# Fitting a nanobody to a bacterial iron-only hydrogenase system regulator

A strand at a protein's surface offers backbone hydrogen bonds that form only when a partner lines up precisely. The site on this bacterial iron-only hydrogenase system regulator combines such a strand with a helix and exposed arginines, so a binder must satisfy polar, greasy and charged groups at once.

Target sequence: MATTIAVIGIIVEDMSSTPKLNAILHEHRTKIVGRMGLPYRQRGVHVISIVIDAPTEEISALTDRVSELPGVHAKTAYSNVVTDG

Starting nanobody: QVQLQESGGGLVQAGSSLRLACAATGSVSSIYAMGWYRQAPGKQRGMVAIIEIGGRTYYADSVKGRFTISRDNAKNTVYLQMNSLKPEDTATYYCHAEKPTVEGYNQWFDFYWGQGTQVTVSS

Modelled complex:
Amino acid sequence: MATTIAVIGIIVEDMSSTPKLNAILHEHRTKIVGRMGLPYRQRGVHVISIVIDAPTEEISALTDRVSELPGVHAKTAYSNVVTDG
Amino acid sequence: QVQLQESGGGLVQAGSSLRLACAATGSVSSIYAMGWYRQAPGKQRGMVAIIEIGGRTYYADSVKGRFTISRDNAKNTVYLQMNSLKPEDTATYYCHAEKPTVEGYNQWFDFYWGQGTQVTVSS
Repeated sequence: MATTIAVIGIIVEDMSSTPKLNAILHEHRTKIVGRMGLPYRQRGVHVISIVIDAPTEEISALTDRVSELPGVHAKTAYSNVVTDG
Repeated sequence: QVQLQESGGGLVQAGSSLRLACAATGSVSSIYAMGWYRQAPGKQRGMVAIIEIGGRTYYADSVKGRFTISRDNAKNTVYLQMNSLKPEDTATYYCHAEKPTVEGYNQWFDFYWGQGTQVTVSS
């Protein structure tokens, strides 16, 4: 199945969502190439950036699922890099 | 793994003080920051105060000047002195710890939470 490379940006305003967020990301761990997390204390949020290599449908579903968590916002930037999986 | 144990919550009248304590046990080496978040029913869990290993502190605007965070590094314990309490401070207070992890291309923080202690401020 074809895959693509994308970057998912995640902003966490409600830190009660962090256990479920981490569990969701763990389910996709074999597709996640790398991640960075930064607490931005001046604004009281946590910022997470994820590089993922997966089918587009999986990336979109992950983005939607993360965004459904209370106080969690996610946006995805897709690249033009396509792989055969 | 890190375990966090809170103490010091309770019911008090407005204008009173409380002191919360949180002791960390387990894999406590490399804890970078500890502190407190709070959550009232129907609201987000938000930062109250954080102290980093180097002593730098951060406070939510709503508690600046009333709350003071401190840390005893030898005991891996943080304290929150809460003065001039208001009914708006009513919430469950959760002890929080952060450990940085760097593995290959990955850099993140693992978050640890206590079970929470209730603070109720009546008018």

Residues are numbered sequentially along each chain, without an antibody numbering scheme. Every structure and effect on binding here comes from computation rather than experiment.

At the start, the nanobody's CDR3 loop pairs with the target's strand at Arg35 and Gly37. Its Glu52 and Glu98 form salt bridges with target Arg41, and its framework gathers around target Met15. Each variant is built on the best design so far, called the template, and compared with it.

## Asn106Gln

Asn106Gln is predicted to make binding much stronger. In CDR3, Asn106 hydrogen-bonds to the backbone of target Arg35. Glutamine, one methylene longer, reaches the backbone of Ile32 instead and lies along Ile32, Gly34 and Arg35. The nanobody's Tyr105 and Gln107 also gain hydrogen bonds to the strand, suggesting that the longer reach lets the whole loop settle. This variant becomes the template.

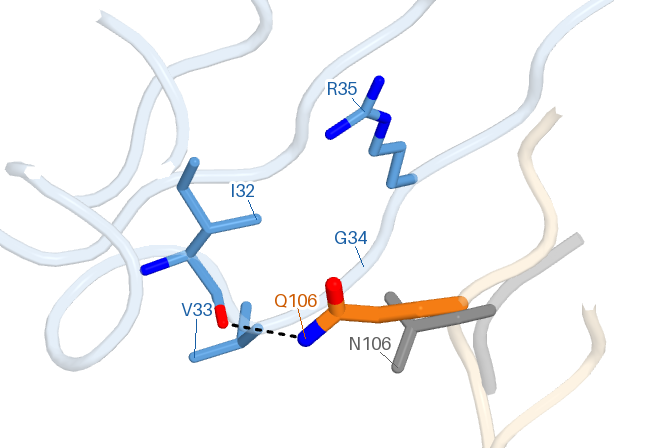
Asn106Gln beside Ile32, Gly34 and Arg35, with the old side chain gray, the new one orange and target residues blue. Dashes in these pictures mark polar contacts in a single prediction; a bond that most other predictions lack is treated as absent in the text.

## Ala33Gln, Gln106Leu and Phe111His

The Ala33Gln, Gln106Leu and Phe111His variant is expected to lose much of its affinity. No reliable complex emerges, and the template stands. Leucine cannot make Gln106's side-chain hydrogen bond, but the changes near target Arg41 (position 33) and Thr18 (position 111) could also contribute.

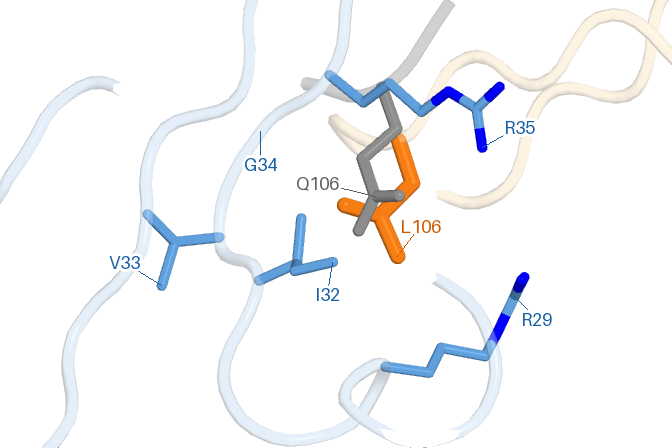
Gln106Leu near target Ile32, Gly34 and Arg35.

## Ile50Pro

When Ile50Pro is introduced into the template, predicted binding improves. Both side chains at this CDR2 position rest against target Arg41, but framework Met47 now reaches target Gly44. The compact proline ring may let the neighboring surfaces sit closer. The change is carried forward.

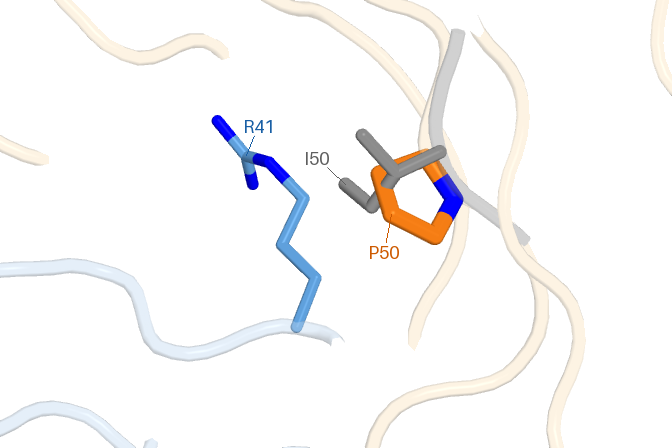
Ile50Pro beside target Arg41.

## Ala33Tyr, Tyr58Gly and Asp110Ile

Together, Ala33Tyr, Tyr58Gly and Asp110Ile make modelled binding far weaker. The complex cannot be placed with confidence, and the changes are dropped. Adding a ring in CDR1 while removing one from CDR2 reshapes the surroundings of target Arg41, though the loss of Asp110 near target Asn22 may matter too.

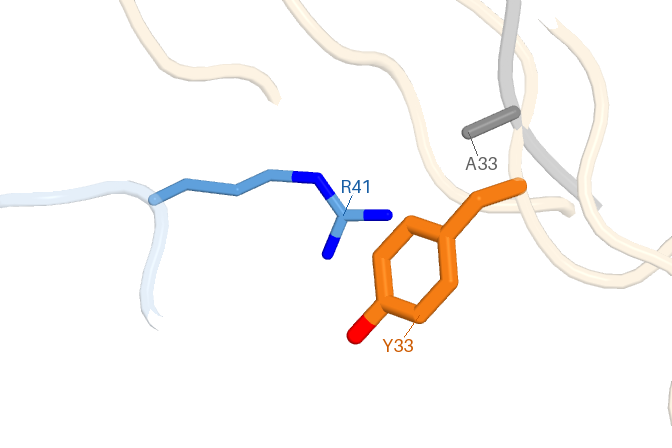
Ala33Tyr near target Arg41.

## Tyr58Gly, Phe109Tyr and Asp110Lys

The Tyr58Gly, Phe109Tyr and Asp110Lys variant is predicted to lose affinity sharply. Its position on the target is uncertain, and it is set aside. It strips a ring from target Arg41, adds a hydroxyl where Phe109 meets target Gly37, Pro39 and His46, and reverses a CDR3 charge. These effects cannot be separated.

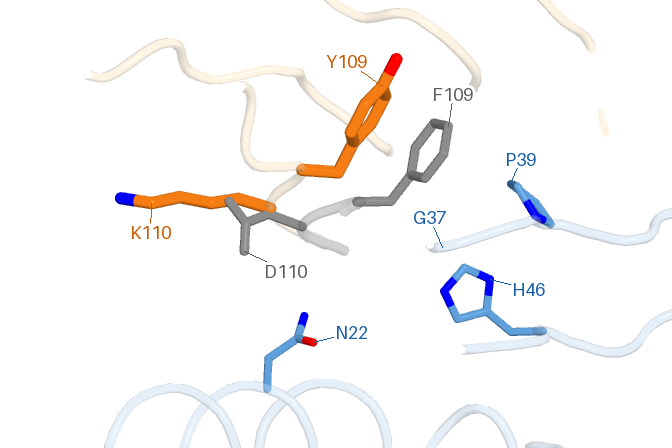
Phe109Tyr and Asp110Lys laid onto the earlier design's pose, near target Asn22, Gly37, Pro39 and His46.

## Arg56Lys

When Arg56Lys is introduced, computed binding is essentially unchanged. Arg56 in CDR2 only grazes target Gln42, and lysine keeps the charge while making no lasting contact. The template retains arginine.

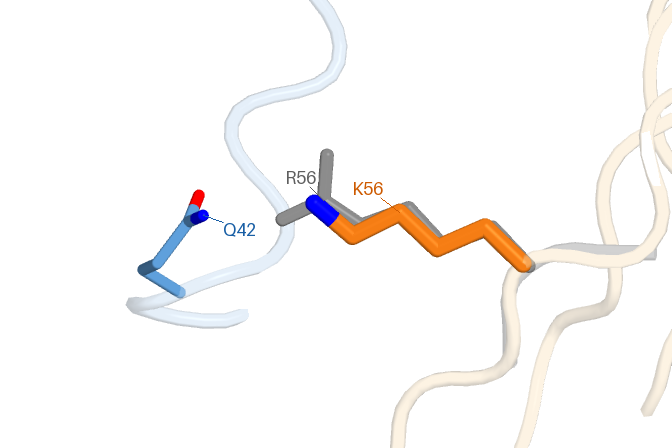
Arg56Lys near target Gln42.

## Tyr105Phe, Gln107Asp and Asp110Thr

Tyr105Phe, Gln107Asp and Asp110Thr together make predicted binding much weaker. Positions 105 and 107 lose their hydrogen bonds to target Arg35 and Gly37, Gln106 loses its packing, and Thr110 finds no partner. A new bond from Glu98 to target His46 does not compensate. The loop seems to peel off the strand, perhaps because aspartate cannot donate a hydrogen bond as Gln107 does. None of the changes is kept.

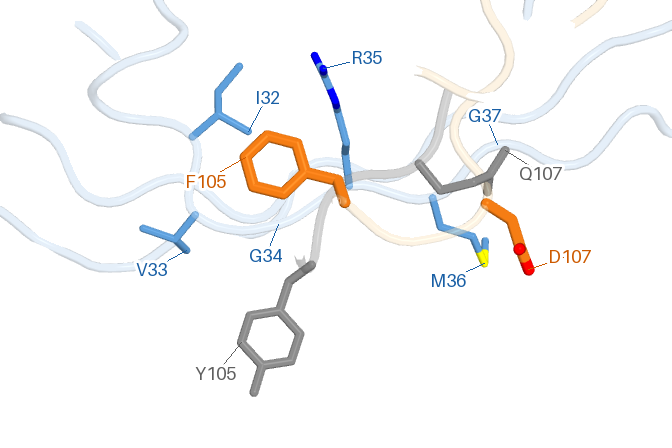
Gln107Asp and Tyr105Phe along the target from Ile32 to Gly37.

## Gln106Ser

The Gln106Ser variant is expected to suffer a large loss of affinity. Like the original asparagine, serine bonds to the backbone of target Arg35 rather than Ile32, and the extra hydrogen bonds from Tyr105 and Gln107 disappear. Both short polar residues give the same pattern, which argues that length matters here. Glutamine stays.

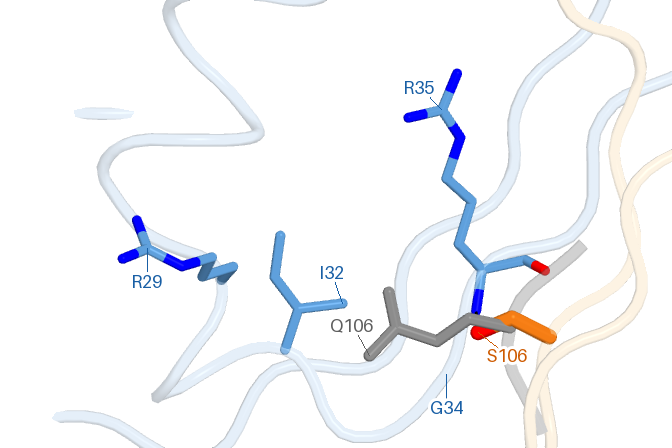
Gln106Ser near target Ile32, Gly34 and Arg35.

## Phe111Asp

When Phe111Asp enters the template, predicted binding is weakened. In CDR3, Phe111 touches target Met15, Thr18 and His46, whereas aspartate touches only Thr18. Phe109 also loses its contacts with target Asn22 and Gly37. A small charged group may be costly to bury here, and the change is rejected.

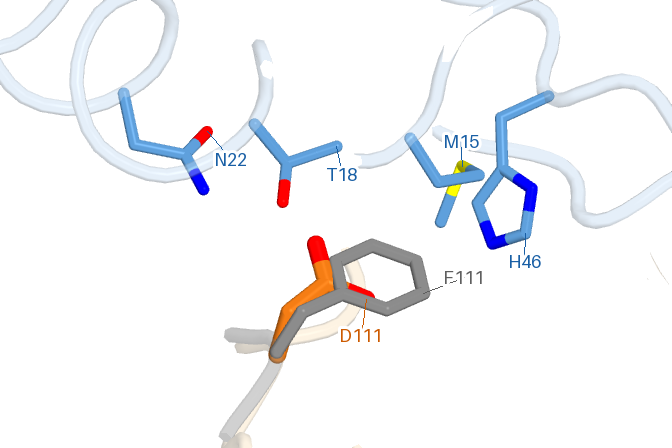
Phe111Asp among target Met15, Thr18, Asn22 and His46.

## Pro100Arg, Val102Ile and Phe111His

Pro100Arg, Val102Ile and Phe111His together make modelled binding stronger. The contacts do not explain why. CDR3 positions 100 and 102 have no persistent partner before or after, His111 keeps only target Thr18, and Gln107 and Trp113 each lose some packing. No single change can take the credit, and all three enter the template.

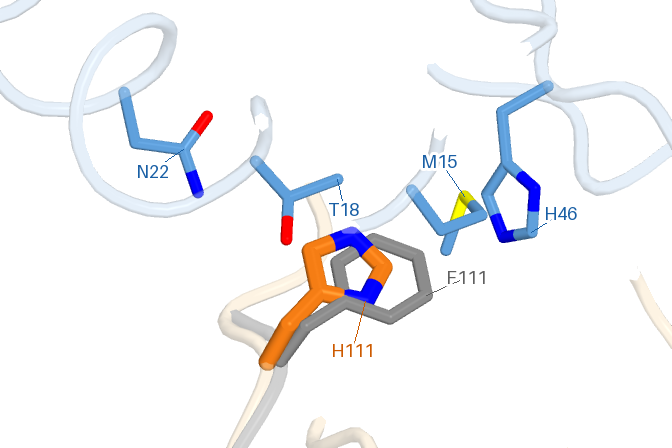
Phe111His among target Met15, Thr18, Asn22 and His46.

## Tyr32Asp

The Tyr32Asp variant is predicted to keep the template's affinity. Tyr32 in CDR1 merely brushes target Arg41, and aspartate forms no salt bridge with it. An opposite charge apparently offers little unless it can reach its partner. Tyrosine remains.

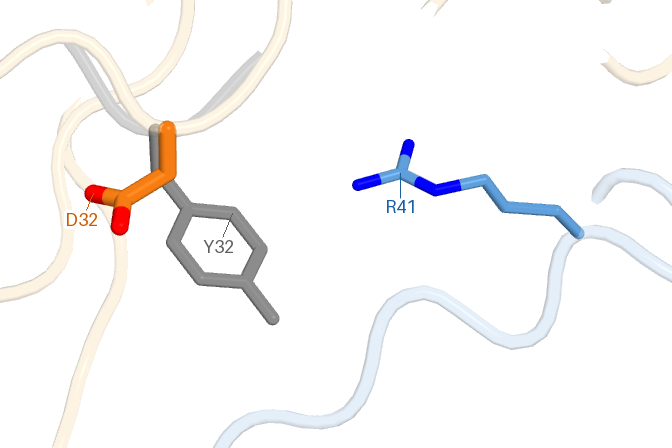
Tyr32Asp near target Arg41.

## Tyr32Leu, Glu98Ser and His111Leu

When Tyr32Leu, Glu98Ser and His111Leu are introduced, computed binding is greatly weakened. No dependable pose is found, so the template stands. Serine cannot replace Glu98's salt bridge to target Arg41, a plausible cause, but neither leucine can be cleared of blame.

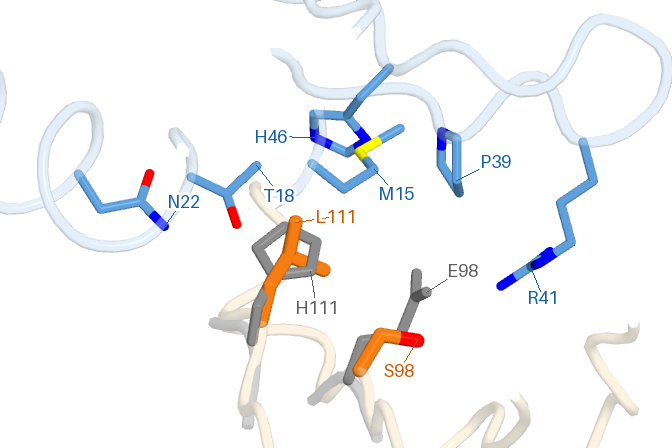
His111Leu and Glu98Ser near target Met15, Thr18, Arg41 and His46.

## Phe109Trp

Phe109Trp is predicted to make binding weaker. Tryptophan preserves this CDR3 position's packing on target Gly37 and Pro39 and its backbone bond to Asn22, and even adds a hydrogen bond to Gly37's backbone. Nothing in the contacts accounts for the loss, although the larger ring may fit awkwardly. Phenylalanine is retained.

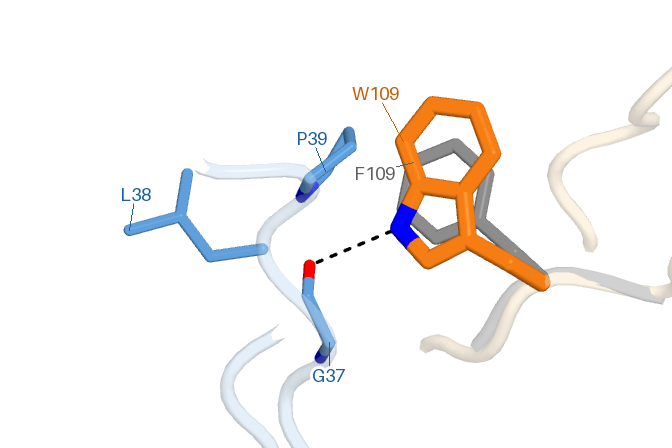
Phe109Trp beside target Gly37, Leu38 and Pro39.

## Pro50Ile, Gln106Ser and His111Asp

The Pro50Ile, Gln106Ser and His111Asp variant is expected to lose a great deal of affinity. Asp111 gains hydrogen bonds to target Thr18 and Asn22, but Met47 leaves target Arg41 and Gly44. Ser106 again bonds to target Arg35 instead of Ile32, and Tyr105 loses its strand pairing. This echoes the earlier single changes at positions 50 and 106, and the variant is discarded.

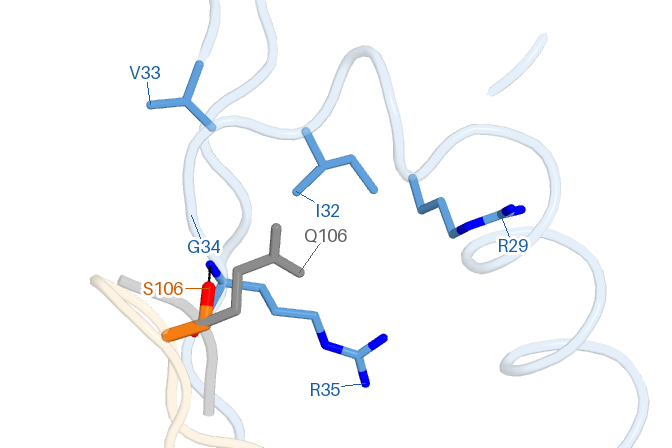
Gln106Ser beside the target from Ile32 to Arg35.

## His111Tyr

When His111Tyr is introduced, predicted binding is severely weakened. Histidine touches only target Thr18, while tyrosine also reaches Met15, Asn22 and His46 and hydrogen-bonds to His46. The added contacts do not explain the result. Since phenylalanine fits earlier templates, the hydroxyl may crowd the site or be costly to bury. Histidine stays.

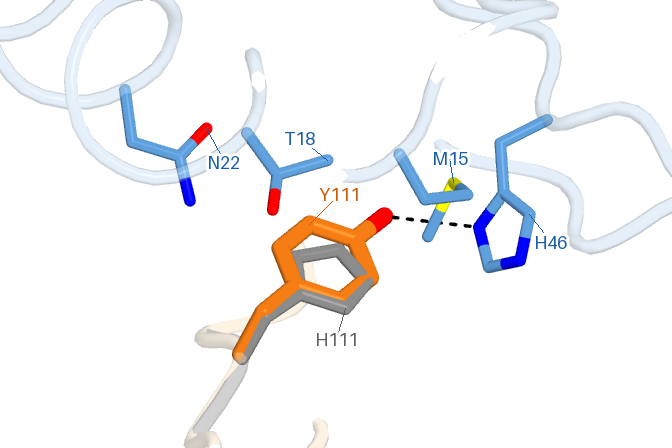
His111Tyr among target Met15, Thr18, Asn22 and His46.

## Tyr105Asp

Tyr105Asp makes no appreciable difference to modelled binding. This CDR3 residue pairs with target Arg35 backbone to backbone, a bond that aspartate makes just as tyrosine does. The template is unchanged.

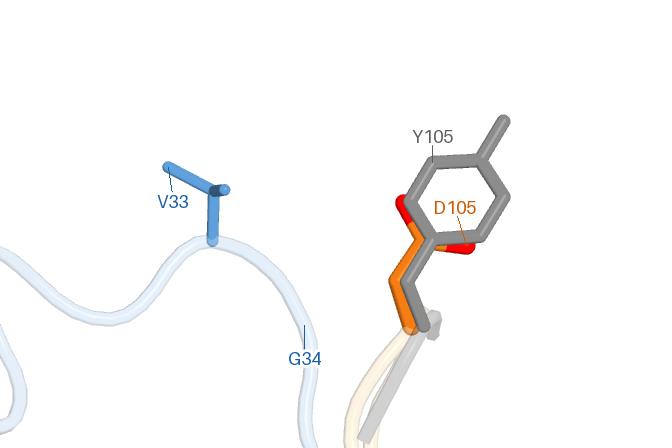
Tyr105Asp near target Val33 and Gly34.

## Tyr105His

The Tyr105His variant is expected to hold the template's affinity. The backbone bond to target Arg35 survives again, suggesting that the main chain matters more here than the side chain. Tyrosine is kept.

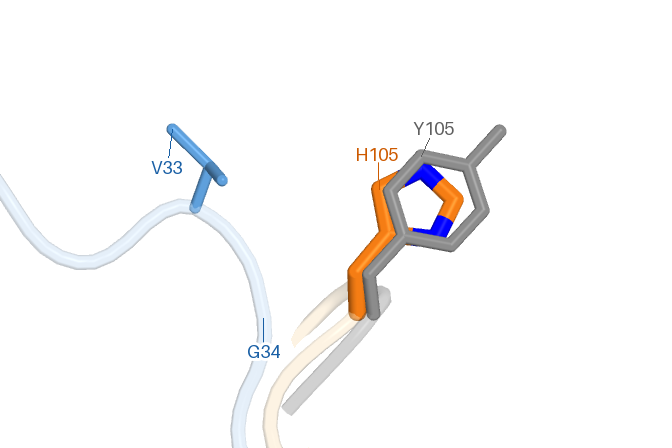
Tyr105His near target Val33 and Gly34.

## Ala33Glu, Tyr58Gln and Phe109Arg

When Ala33Glu, Tyr58Gln and Phe109Arg are introduced, computed binding falls steeply. Glu33 gains a salt bridge to target Arg41, and Gln58 still touches that residue. Arg109 bonds to the backbone of target Gly37 but gives up Pro39, while framework Arg45 and Met47 lose target Met15 and Gly44, respectively. New polar contacts seem unable to offset the disturbed fit, and the set is dropped.

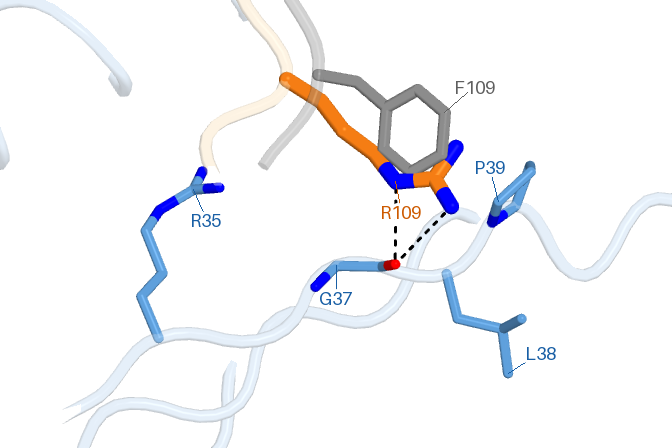
Phe109Arg near target Arg35, Gly37 and Pro39.

## Tyr58Leu

Tyr58Leu makes predicted binding weaker. Leucine at this CDR2 position still meets target Arg41 and adds Gln42. Elsewhere, Trp113 regains target Pro19 and Arg45 loses its packing on Met15. An aromatic ring can attract an arginine's positive charge in a way leucine cannot, which may explain the preference. Tyrosine stays.

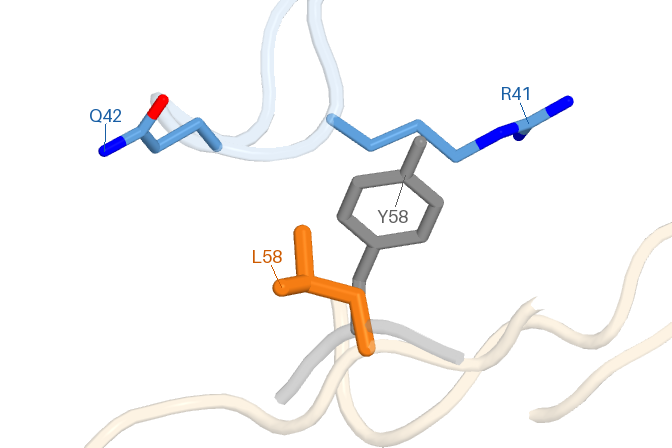
Tyr58Leu beside target Arg41 and Gln42.

## The resulting design

The best design carries Ile50Pro, Pro100Arg, Val102Ile, Asn106Gln and Phe111His. It is predicted to bind far more strongly than the starting nanobody, with a confidently modelled interface.

Final sequence: QVQLQESGGGLVQAGSSLRLACAATGSVSSIYAMGWYRQAPGKQRGMVAPIEIGGRTYYADSVKGRFTISRDNAKNTVYLQMNSLKPEDTATYYCHAEKRTIEGYQQWFDHYWGQGTQVTVSS

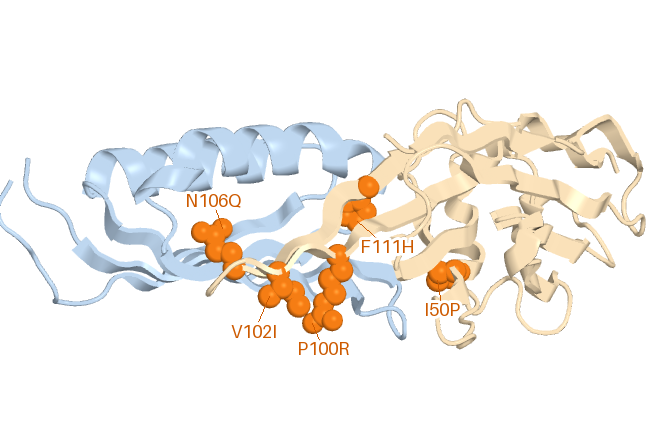
The whole final complex, with the target pale blue, the nanobody pale orange and side chains that differ from the start as orange spheres.

## What this target wants from a binder

Along the target's strand, the predictions favor a CDR3 that pairs with Arg35 and Gly37 through positions 105 and 107. Glutamine at 106, long enough to reach the target's Ile32 backbone, is the clearest single gain. Position 105 tolerates varied side chains, while 109 prefers phenylalanine to tryptophan against target Gly37 and Pro39.

Around target Arg41, the favored design keeps acidic Glu52 and Glu98, an aromatic Tyr58 and a compact Pro50. Framework Tyr37, Arg45 and Trp113 surround target Met15, although their roles go untested. Histidine at 111 rests on target Thr18, but its benefit cannot be separated from that of Arg100 and Ile102.

The predictions argue against short side chains at 106, aspartate or tyrosine at 111, and removing the ring at 58. They also caution against choosing a change for its extra hydrogen bonds, since several variants add them and still lose predicted affinity.